Target, a DUF4783 domain-containing protein from Bacteroidota: MKNTSLFAIFWMMLVSLPIYSQVDDSQRLISCISKGDMSALSKYFDPEVEISILGKGDILSAKQAESALSDFFSGKLVSSCKISHQGNNGKVSFCIITLTMSNREQYRVYVLNKKVGEQPKIQQFRIDYVD

Starting antibody Fv, numbered sequentially along each chain: VH: QVQLVESGAEVKKPGSSVKVSCKASGGTFRFYTISWVRQAPGQGPEWMGGIYPRLDITKYAPKFQGRVTITADDFAGTVYMELSSLRSEDTAMYYCAKWPSIFFTKSREVWGKGTTVTVSS VL: QSVLTQPPSVSAAPGQKVTISCSGSSSNSLEDYFSWYQQLPGTAPKLLIYDSKKRPSGIPDRFSGSKSGTSATLGITGLQTGDEADYYCGTRDFIFGILTVFGGGTKLTVL

This is the structural model for those sequences.
């Protein structure tokens, strides 16, 4: 009956975790992205973070990631920033965001966090065109 | 520059287990996603499972769930695949492989040469 | 056991073009990302296309990929006799990029 891809199976396993930690991370992420404020977000980056911006990516330091992401948002005004999917499996959490700019361009933003000690750290940040 | 080398060929009896290793050299091992793929004679390739050591995430194909265990040793740069309760239909070439990262665009496709596991009485 | 459906075979003459289709079951709320692999006899599969339409370094542009909904297409132009091989589609985990399924394969014959 269910034709669930392994992708969807992974998502279902991720939704079984305590809600208040995930909500705080998601609200912070949405607030920063809505403002294009990567400086505020960058203190939560892992020292080595996987960054991809429109198909161009590398492993960057937190400072390099802040700079690259700030450059992406430069000259862009965010009109909508909505979570389309999120999940958590006790080790990692992710958030997929549909980002709409004032010029109607749409992007998909994927962010993955992992707890390092007691603190969530952003491990992956990807911005794609919506296809 | 990344190279993957599987451990040597093995002949096993039905009901036993096999543990195949895949040693990675070059690059930054903890950013690899490594999968195990097998191919029985005359058959297409079949994904068994994969691991992302940096995130401690392991996924298994439903067909192998409960029989396969994939682990990594970051210090040794090695991924292991253990398949238990072996049967004759597990006779196949077993590959470890790394695919280009959707984040790390300098990442390249790499396959090991494969190793044969033969299950016979 | 694949949920990805491919034609069992296709053929065309040298210099012509061919397309190979790959039809999947629907993924619920997430976009599927497709990969394409070439397997020559006695060798490991080789990645031709990832993320539905991207080519790894070293893959000539006569290989192309496209996606429509839950279906994907591999296009090969300027066919060469060395292109005779088995071709497999696969889906990748959107989050980690891990391959999770292979199609049943398509045998390309260059006549």
């Amino acid at each position: 009956m269910k034709n669930t891809s392994l992708f969807a199976i992974f998502w279902m396993m991720l939704v079984s975790l305590p809600i208040y930690s995930q909500v705080d991370d998601s609200q912070r992420l949405i607030s920063c992205i809505s403002k294009g404020d990567m400086s505020a977000l960058s203190k939560y980056f892992d020292p080595e973070v996987e960054i991809s911006i429109l198909g161009k990516g590398d492993i960057l330091s937190a400072k390099q990631a802040e700079s690259a992401l700030s450059d992406f948002f430069s000259g862009k005004l965010v009109s909508s920033c909505k979570i389309s999917h999120q999940g958590n499996n006790g080790k990692v959490s992710f958030c997929i965001i549909t980002l709409t700019m004032s010029n109607r361009e749409q992007y998909r933003v994927y962010v993955l966090n992992k707890k390092v000690g007691e603190q969530p750290k952003i491990q992956q940040f990807r911005i794609d065109y919506v296809d | 520059q990344v190279q993957l080398v599987e451990s040597g060929a093995e002949v096993k009896k039905p009901g036993s287990s096999v543990k195949v290793s895949c040693k990675a050299s070059g690059g930054t091992f903890r950013f690899y996603t490594i999968s195990w793929v097998r191919q029985a004679p005359g058959q297409g390739p079949e994904w068994m499972g994969g691991i992302y050591p940096r995130l401690d995430i392991t996924k298994y194909a439903p067909k192998f769930q409960g029989r396969v265990t994939i682990t990594a040793d970051d210090f040794a740069g090695t991924v292991y695949m253990e398949l238990s309760s072996l049967r004759s239909e597990d006779t196949a070439m077993y590959y470890c492989a790394k695919w280009p990262s959707i984040f790390f665009t300098k990442s390249r496709e790499v396959w090991g040469k494969g190793t044969t596991v033969t299950v016979s009485s | 056991q694949s949920v990805l459906t491919q034609p069992p075979s296709v053929s065309a003459a040298p210099g012509q073009k061919v397309t190979i289709s790959c039809s999947g079951s629907s993924s619920n709320s997430l976009e599927d990302y497709f990969s394409w692999y070439q397997q020559l006899p006695g060798t490991a599969p080789k990645l031709l296309i990832y993320d539905s339409k991207k080519r790894p370094s070293g893959i000539p542009d006569r290989f192309s990929g496209s996606k429509s909904g839950t279906s994907a297409t591999l296009g090969i132009t300027g066919l060469q006799t060395g292109d005779e091989a088995d071709y497999y589609c696969g889906t990748r985990d959107f989050i980690f990029g891990i391959l999770t399924v292979f199609g049943g394969g398509t045998k390309l014959t260059v006549l």

All structures and binding outcomes were computed, not measured.

## Variant 1

Once heavy-chain Phe31 to Tyr and Phe103 to Met and light-chain Ser26 to Asp and Leu30 to Phe were in the sequence, predicted affinity was about unchanged. In a shifted pose, heavy-chain Met103 kept only target Glu50 of the phenylalanine's partners, and light-chain Phe30 left target His85. A new hydrogen bond from heavy-chain Tyr31 to target Glu48 may have compensated. The starting design remained the incumbent.

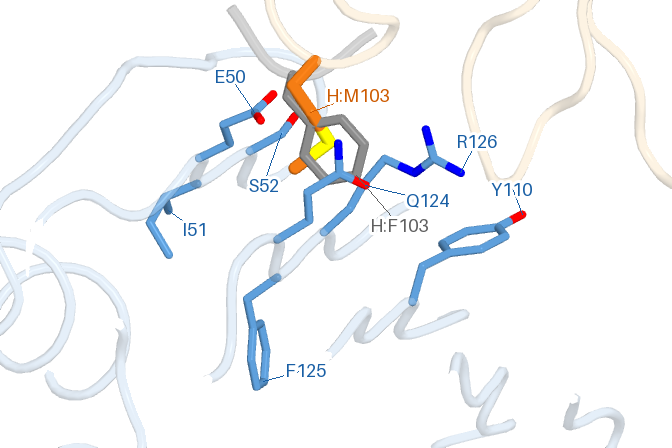
Heavy-chain Phe103 (gray) to Met (orange), with target residues including Glu50, Tyr110 and Arg126 in blue. The close-ups each come from a single predicted structure, whose polar contacts are dashed; the description keeps to bonds found in a majority of the models.

## Variant 2

With heavy-chain Arg30 to Leu, Tyr52 to Arg and Phe104 to Trp and light-chain Asp93 to Leu installed, the antibody was predicted to be an inferior binder. Heavy-chain Arg52 and Trp104 both engaged target Glu50, but heavy-chain Arg54 lost its salt bridge there, perhaps through competition. Uncharged heavy-chain Leu30 also gave up the bridge to target Glu48.

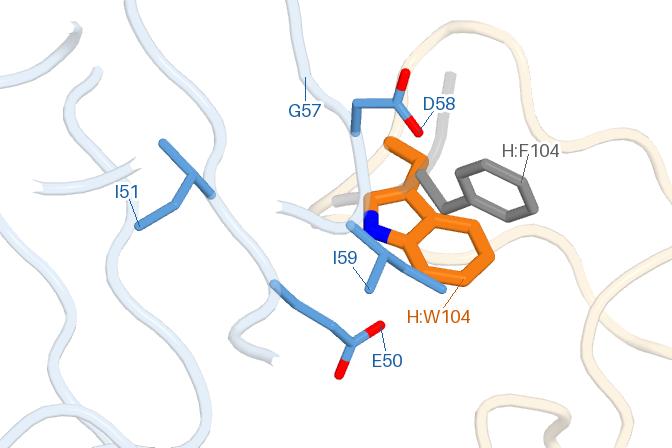
Heavy-chain Phe104 to Trp, with target Glu50, Asp58 and Ile59.

## Variant 3

Under heavy-chain Ile57 to Val, Phe104 to Ser and Thr105 to Asp and light-chain Phe96 to Leu, modelled binding was essentially unaffected. Heavy-chain positions 104 and 105 lost their packing and hydrogen bonds along the target strand from Lys56 to Ile59. The contacts did not explain why this was tolerated.

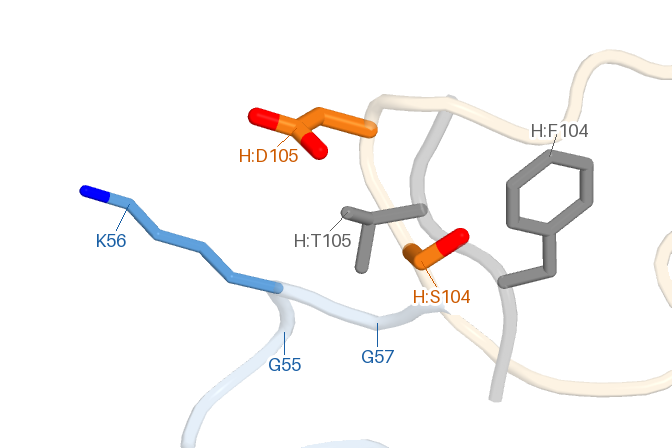
Heavy-chain Phe104 to Ser and Thr105 to Asp, with target Gly55, Lys56 and Gly57, the incumbent overlaid on the new pose.

## Variant 4

Predicted affinity after heavy-chain Arg54 to Gln and light-chain Phe96 to Val was reduced. The neutral glutamine kept hydrogen bonds to target Lys114 and Gln123 but could not form salt bridges with Asp46 and Glu50. The smaller valine only grazed target Leu112, so either loss could have been responsible.

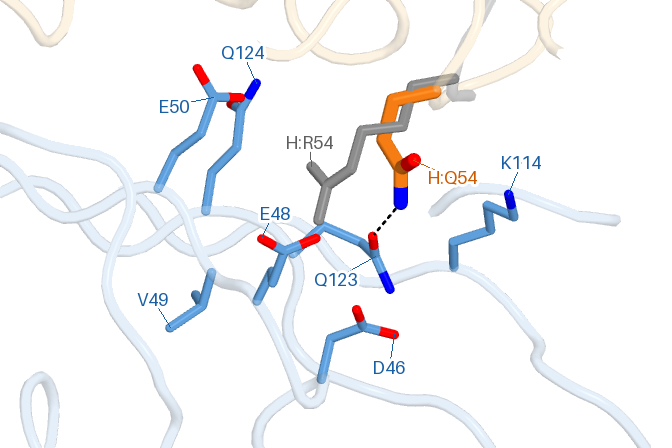
Heavy-chain Arg54 to Gln, with target Asp46, Glu50, Lys114 and Gln123.

## Variant 5

With heavy-chain Tyr52 to Phe and Phe104 to Lys and light-chain Phe94 to Leu and Phe96 to Thr in place, computed binding was weaker than for the incumbent. Removing the tyrosine hydroxyl cost a hydrogen bond to target Glu50. Replacing the phenylalanines removed hydrophobic packing against target Ile59, Ile96 and Leu112, which probably added to the penalty.

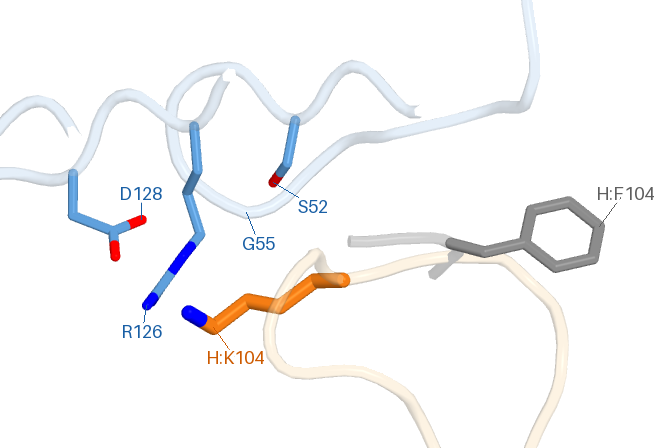
Heavy-chain Phe104 to Lys, with target Ser52, Gly55, Arg126 and Asp128, the incumbent overlaid on the new pose.

## Variant 6

Once heavy-chain Arg30 to His, Arg54 to Gly and Phe104 to Tyr and light-chain Asn28 to Tyr were introduced, predicted affinity was far lower. The complex could not be modelled reliably. The replaced arginines had paired with target Asp46, Glu48 and Glu50, suggesting that this acidic patch needed positive partners.

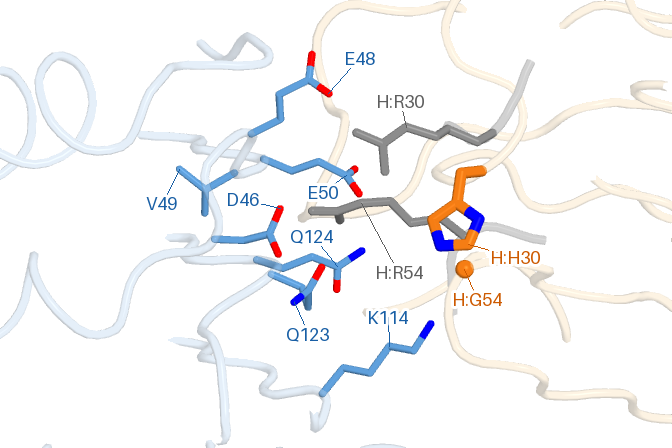
Heavy-chain Arg54 to Gly and Arg30 to His, overlaid on the incumbent's pose, with target Asp46, Glu48 and Glu50.

## Variant 7

With heavy-chain Arg54 to Lys and Phe103 to Pro installed, the antibody was predicted to be a far superior binder and became the incumbent. The lysine kept the positive charge, though not the salt bridges, and the proline packed only against target Arg126. As the pose shifted, however, heavy-chain Tyr52 and Ser101 gained hydrogen bonds to target Gln124 and Glu50 respectively, and heavy-chain Leu55 settled against target Lys114. Proline may have stiffened the loop in a useful shape, but neither mutation was tested alone.

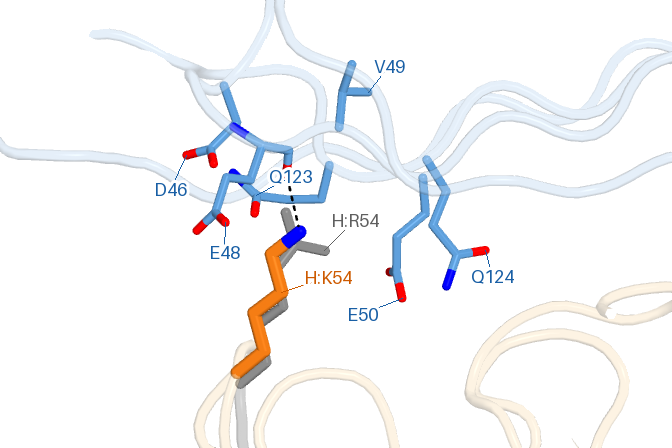
Heavy-chain Arg54 to Lys, with target Asp46, Glu48 and Glu50.

## Variant 8

Under heavy-chain Ile57 to Trp and Ile102 to Lys, the modelled interaction was strongly disfavoured. Heavy-chain Ile102 had rested against target Glu50, Gly57 and Gln124, whereas lysine put a positive charge beside target Arg126, probably causing repulsion. The tryptophan packed against target Val92, but light-chain Ile95 lost its hold on target Tyr110.

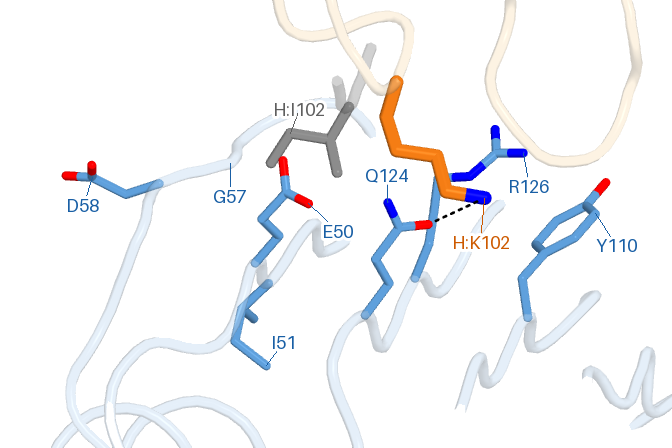
Heavy-chain Ile102 to Lys, with target Glu50, Gln124 and Arg126.

## Variant 9

Computed affinity after heavy-chain Arg30 to Ile and Pro103 to Glu and light-chain Ile95 to Ala and Val101 to Pro was sharply reduced. The heavy-chain mutations removed the salt bridge to target Glu48 and packing against Arg126. Light-chain Ala95, presumably too short, lost target Phe94 and Tyr110.

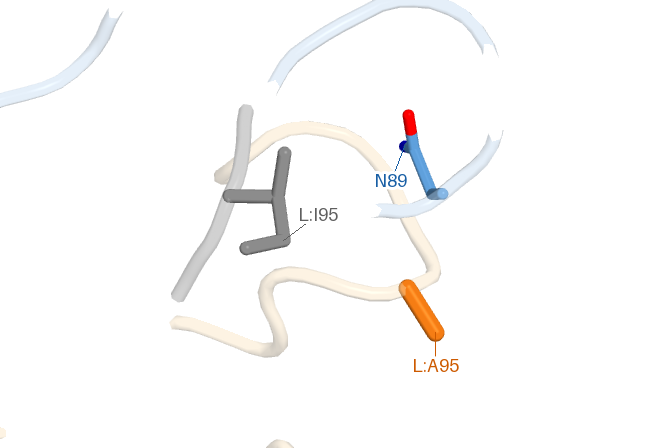
Light-chain Ile95 to Ala, with target Asn89, the incumbent overlaid on the new pose.

## Variant 10

With light-chain Thr91 to Ser and Phe94 to Trp in place, predicted binding was about the same as for the incumbent, which was retained. Tryptophan lost the packing against target Ile96, Arg108 and Tyr110 but kept its backbone hydrogen bond to Arg126, suggesting that this packing was dispensable. Light-chain position 91 made no lasting contact either way.

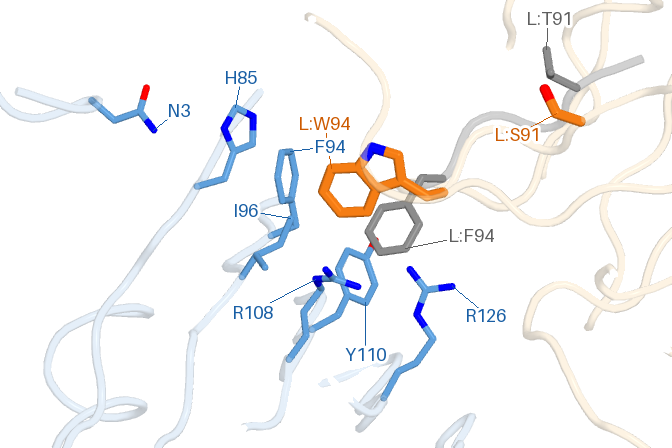
Light-chain Phe94 to Trp and Thr91 to Ser, with target Ile96, Tyr110 and Arg126.

## Variant 11

Once heavy-chain Asp56 to Gln and Ser101 to Asn were in the sequence, expected affinity was much lower. Glutamine gave up the salt bridge to target Lys91. Asparagine still hydrogen-bonded to target Glu50, but its backbone no longer bonded to target Gln124, perhaps because the larger side chain displaced the loop.

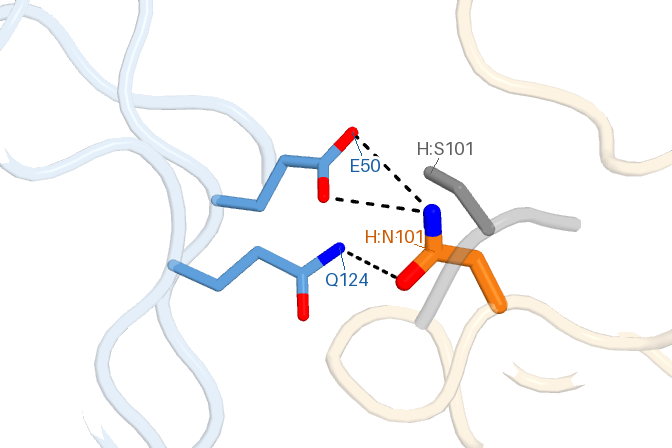
Heavy-chain Ser101 to Asn, with target Glu50 and Gln124.

## Variant 12

With heavy-chain Phe31 to His and Asp56 to Asn and light-chain Glu31 to Val and Phe94 to Ile installed, the antibody was modelled as a superior binder and became the incumbent. Histidine preserved the ring's packing while adding hydrogen bonds to target Glu48 and Glu50. The pose shifted, and salt bridges formed from heavy-chain Lys54 to target Asp46 and from light-chain Asp32 to target Arg126, which the new isoleucine also touched. No single mutation could be credited. The bridge to target Lys91 was lost again, hinting that heavy-chain Ser101 had been the costlier loss in variant 11.

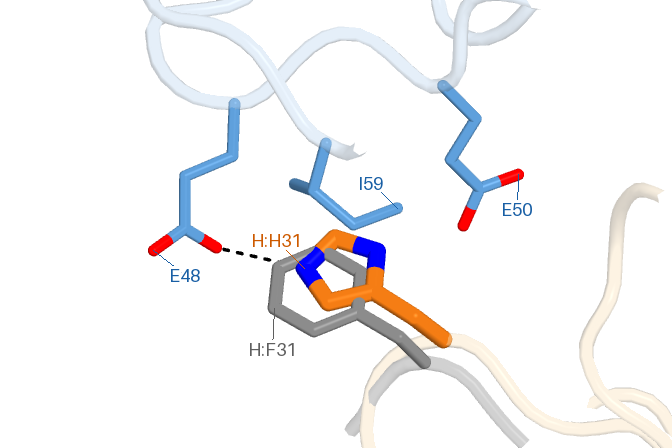
Heavy-chain Phe31 to His, with target Glu48, Glu50 and Ile59.

## Variant 13

Under heavy-chain Ser101 to Lys and Ile102 to Phe, the predicted interaction was heavily disfavoured. Lysine formed a salt bridge with target Glu50, but the pose moved, breaking hydrogen bonds from heavy-chain His31 to that glutamate and from heavy-chain positions 52 and 101 to target Gln124. The bulkier pair probably fitted poorly.

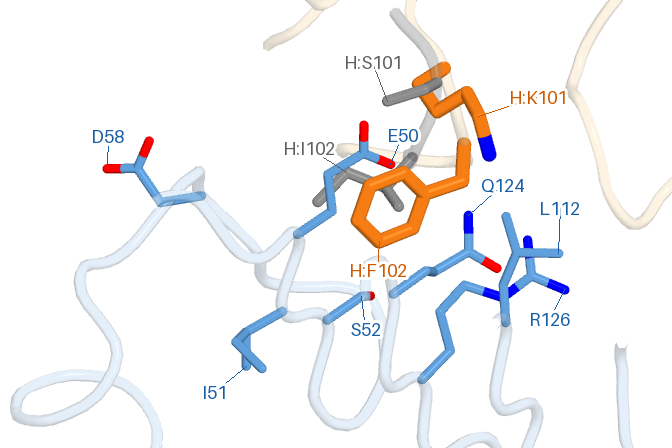
Heavy-chain Ile102 to Phe and Ser101 to Lys, with target Glu50, Gln124 and Arg126.

## Variant 14

Predicted affinity after heavy-chain Lys54 to Leu, Ser101 to Leu and Ile102 to Leu and light-chain Tyr33 to Phe was greatly reduced. No dependable structure emerged. The mutations removed polar groups that had engaged target Asp46, Glu50 and Asp128, plausibly leaving those carboxylates short of partners.

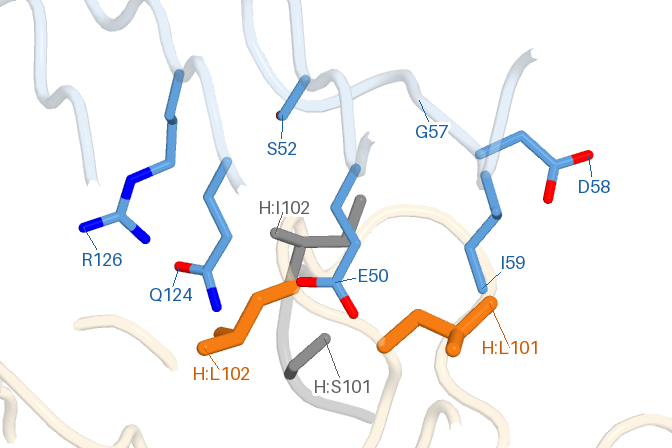
Heavy-chain Ile102 to Leu and Ser101 to Leu, with target Glu50, Gln124 and Arg126.

## Variant 15

With heavy-chain Arg30 to Asp and light-chain Ser29 to Thr, Leu30 to Gln and Ile95 to Leu in place, modelled binding was weaker than for the incumbent. The charge reversal removed the salt bridge to target Glu48. In the altered pose, the mutated light-chain residues lost target Arg108, His85 and Tyr110, keeping only target Phe94.

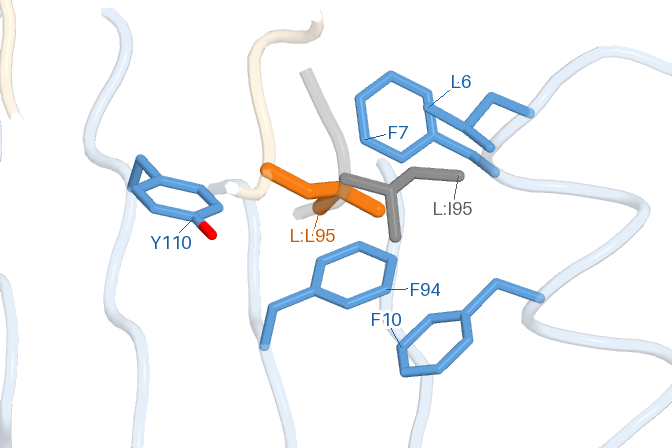
Light-chain Ile95 to Leu, with target Phe94 and Tyr110, the incumbent overlaid on the new pose.

## Overall result

Variant 12 was the best design, predicted to bind far better than the start. It carried heavy-chain Phe31 to His, Arg54 to Lys, Asp56 to Asn and Phe103 to Pro, with light-chain Glu31 to Val and Phe94 to Ile.

Final sequence: VH: QVQLVESGAEVKKPGSSVKVSCKASGGTFRHYTISWVRQAPGQGPEWMGGIYPKLNITKYAPKFQGRVTITADDFAGTVYMELSSLRSEDTAMYYCAKWPSIPFTKSREVWGKGTTVTVSS VL: QSVLTQPPSVSAAPGQKVTISCSGSSSNSLVDYFSWYQQLPGTAPKLLIYDSKKRPSGIPDRFSGSKSGTSATLGITGLQTGDEADYYCGTRDIIFGILTVFGGGTKLTVL

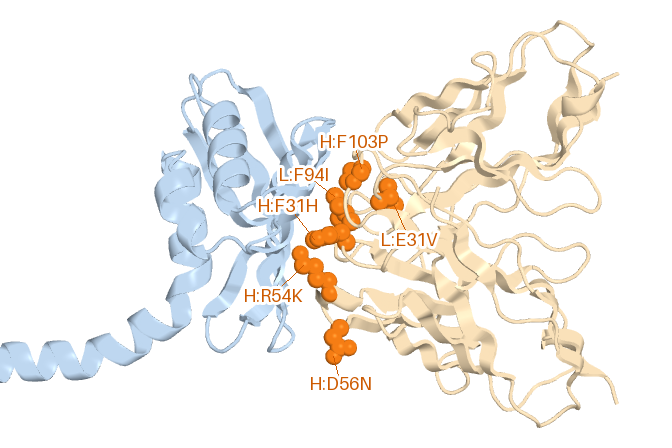
The final complex, with the target pale blue, the binder pale orange and mutated side chains as orange spheres.

The predictions favoured meeting target Asp46, Glu48 and Glu50 with positive side chains at heavy-chain positions 30 and 54 and hydrogen-bonding rings at 31 and 52. Near target Gln124 and Arg126, they preferred heavy-chain residues that were small and polar (Ser101), branched and hydrophobic (Ile102) and rigid (Pro103). Hydrophobic light-chain Ile95 and Phe96 covered target Phe94 and Leu112, while light-chain Asp32 paired with target Arg126. Although mutations were only tested in combination, the predictions argued against removing positive charge at heavy-chain 30 or 54, enlarging heavy-chain Ser101, adding charge or bulk at heavy-chain 102, or shortening light-chain Ile95.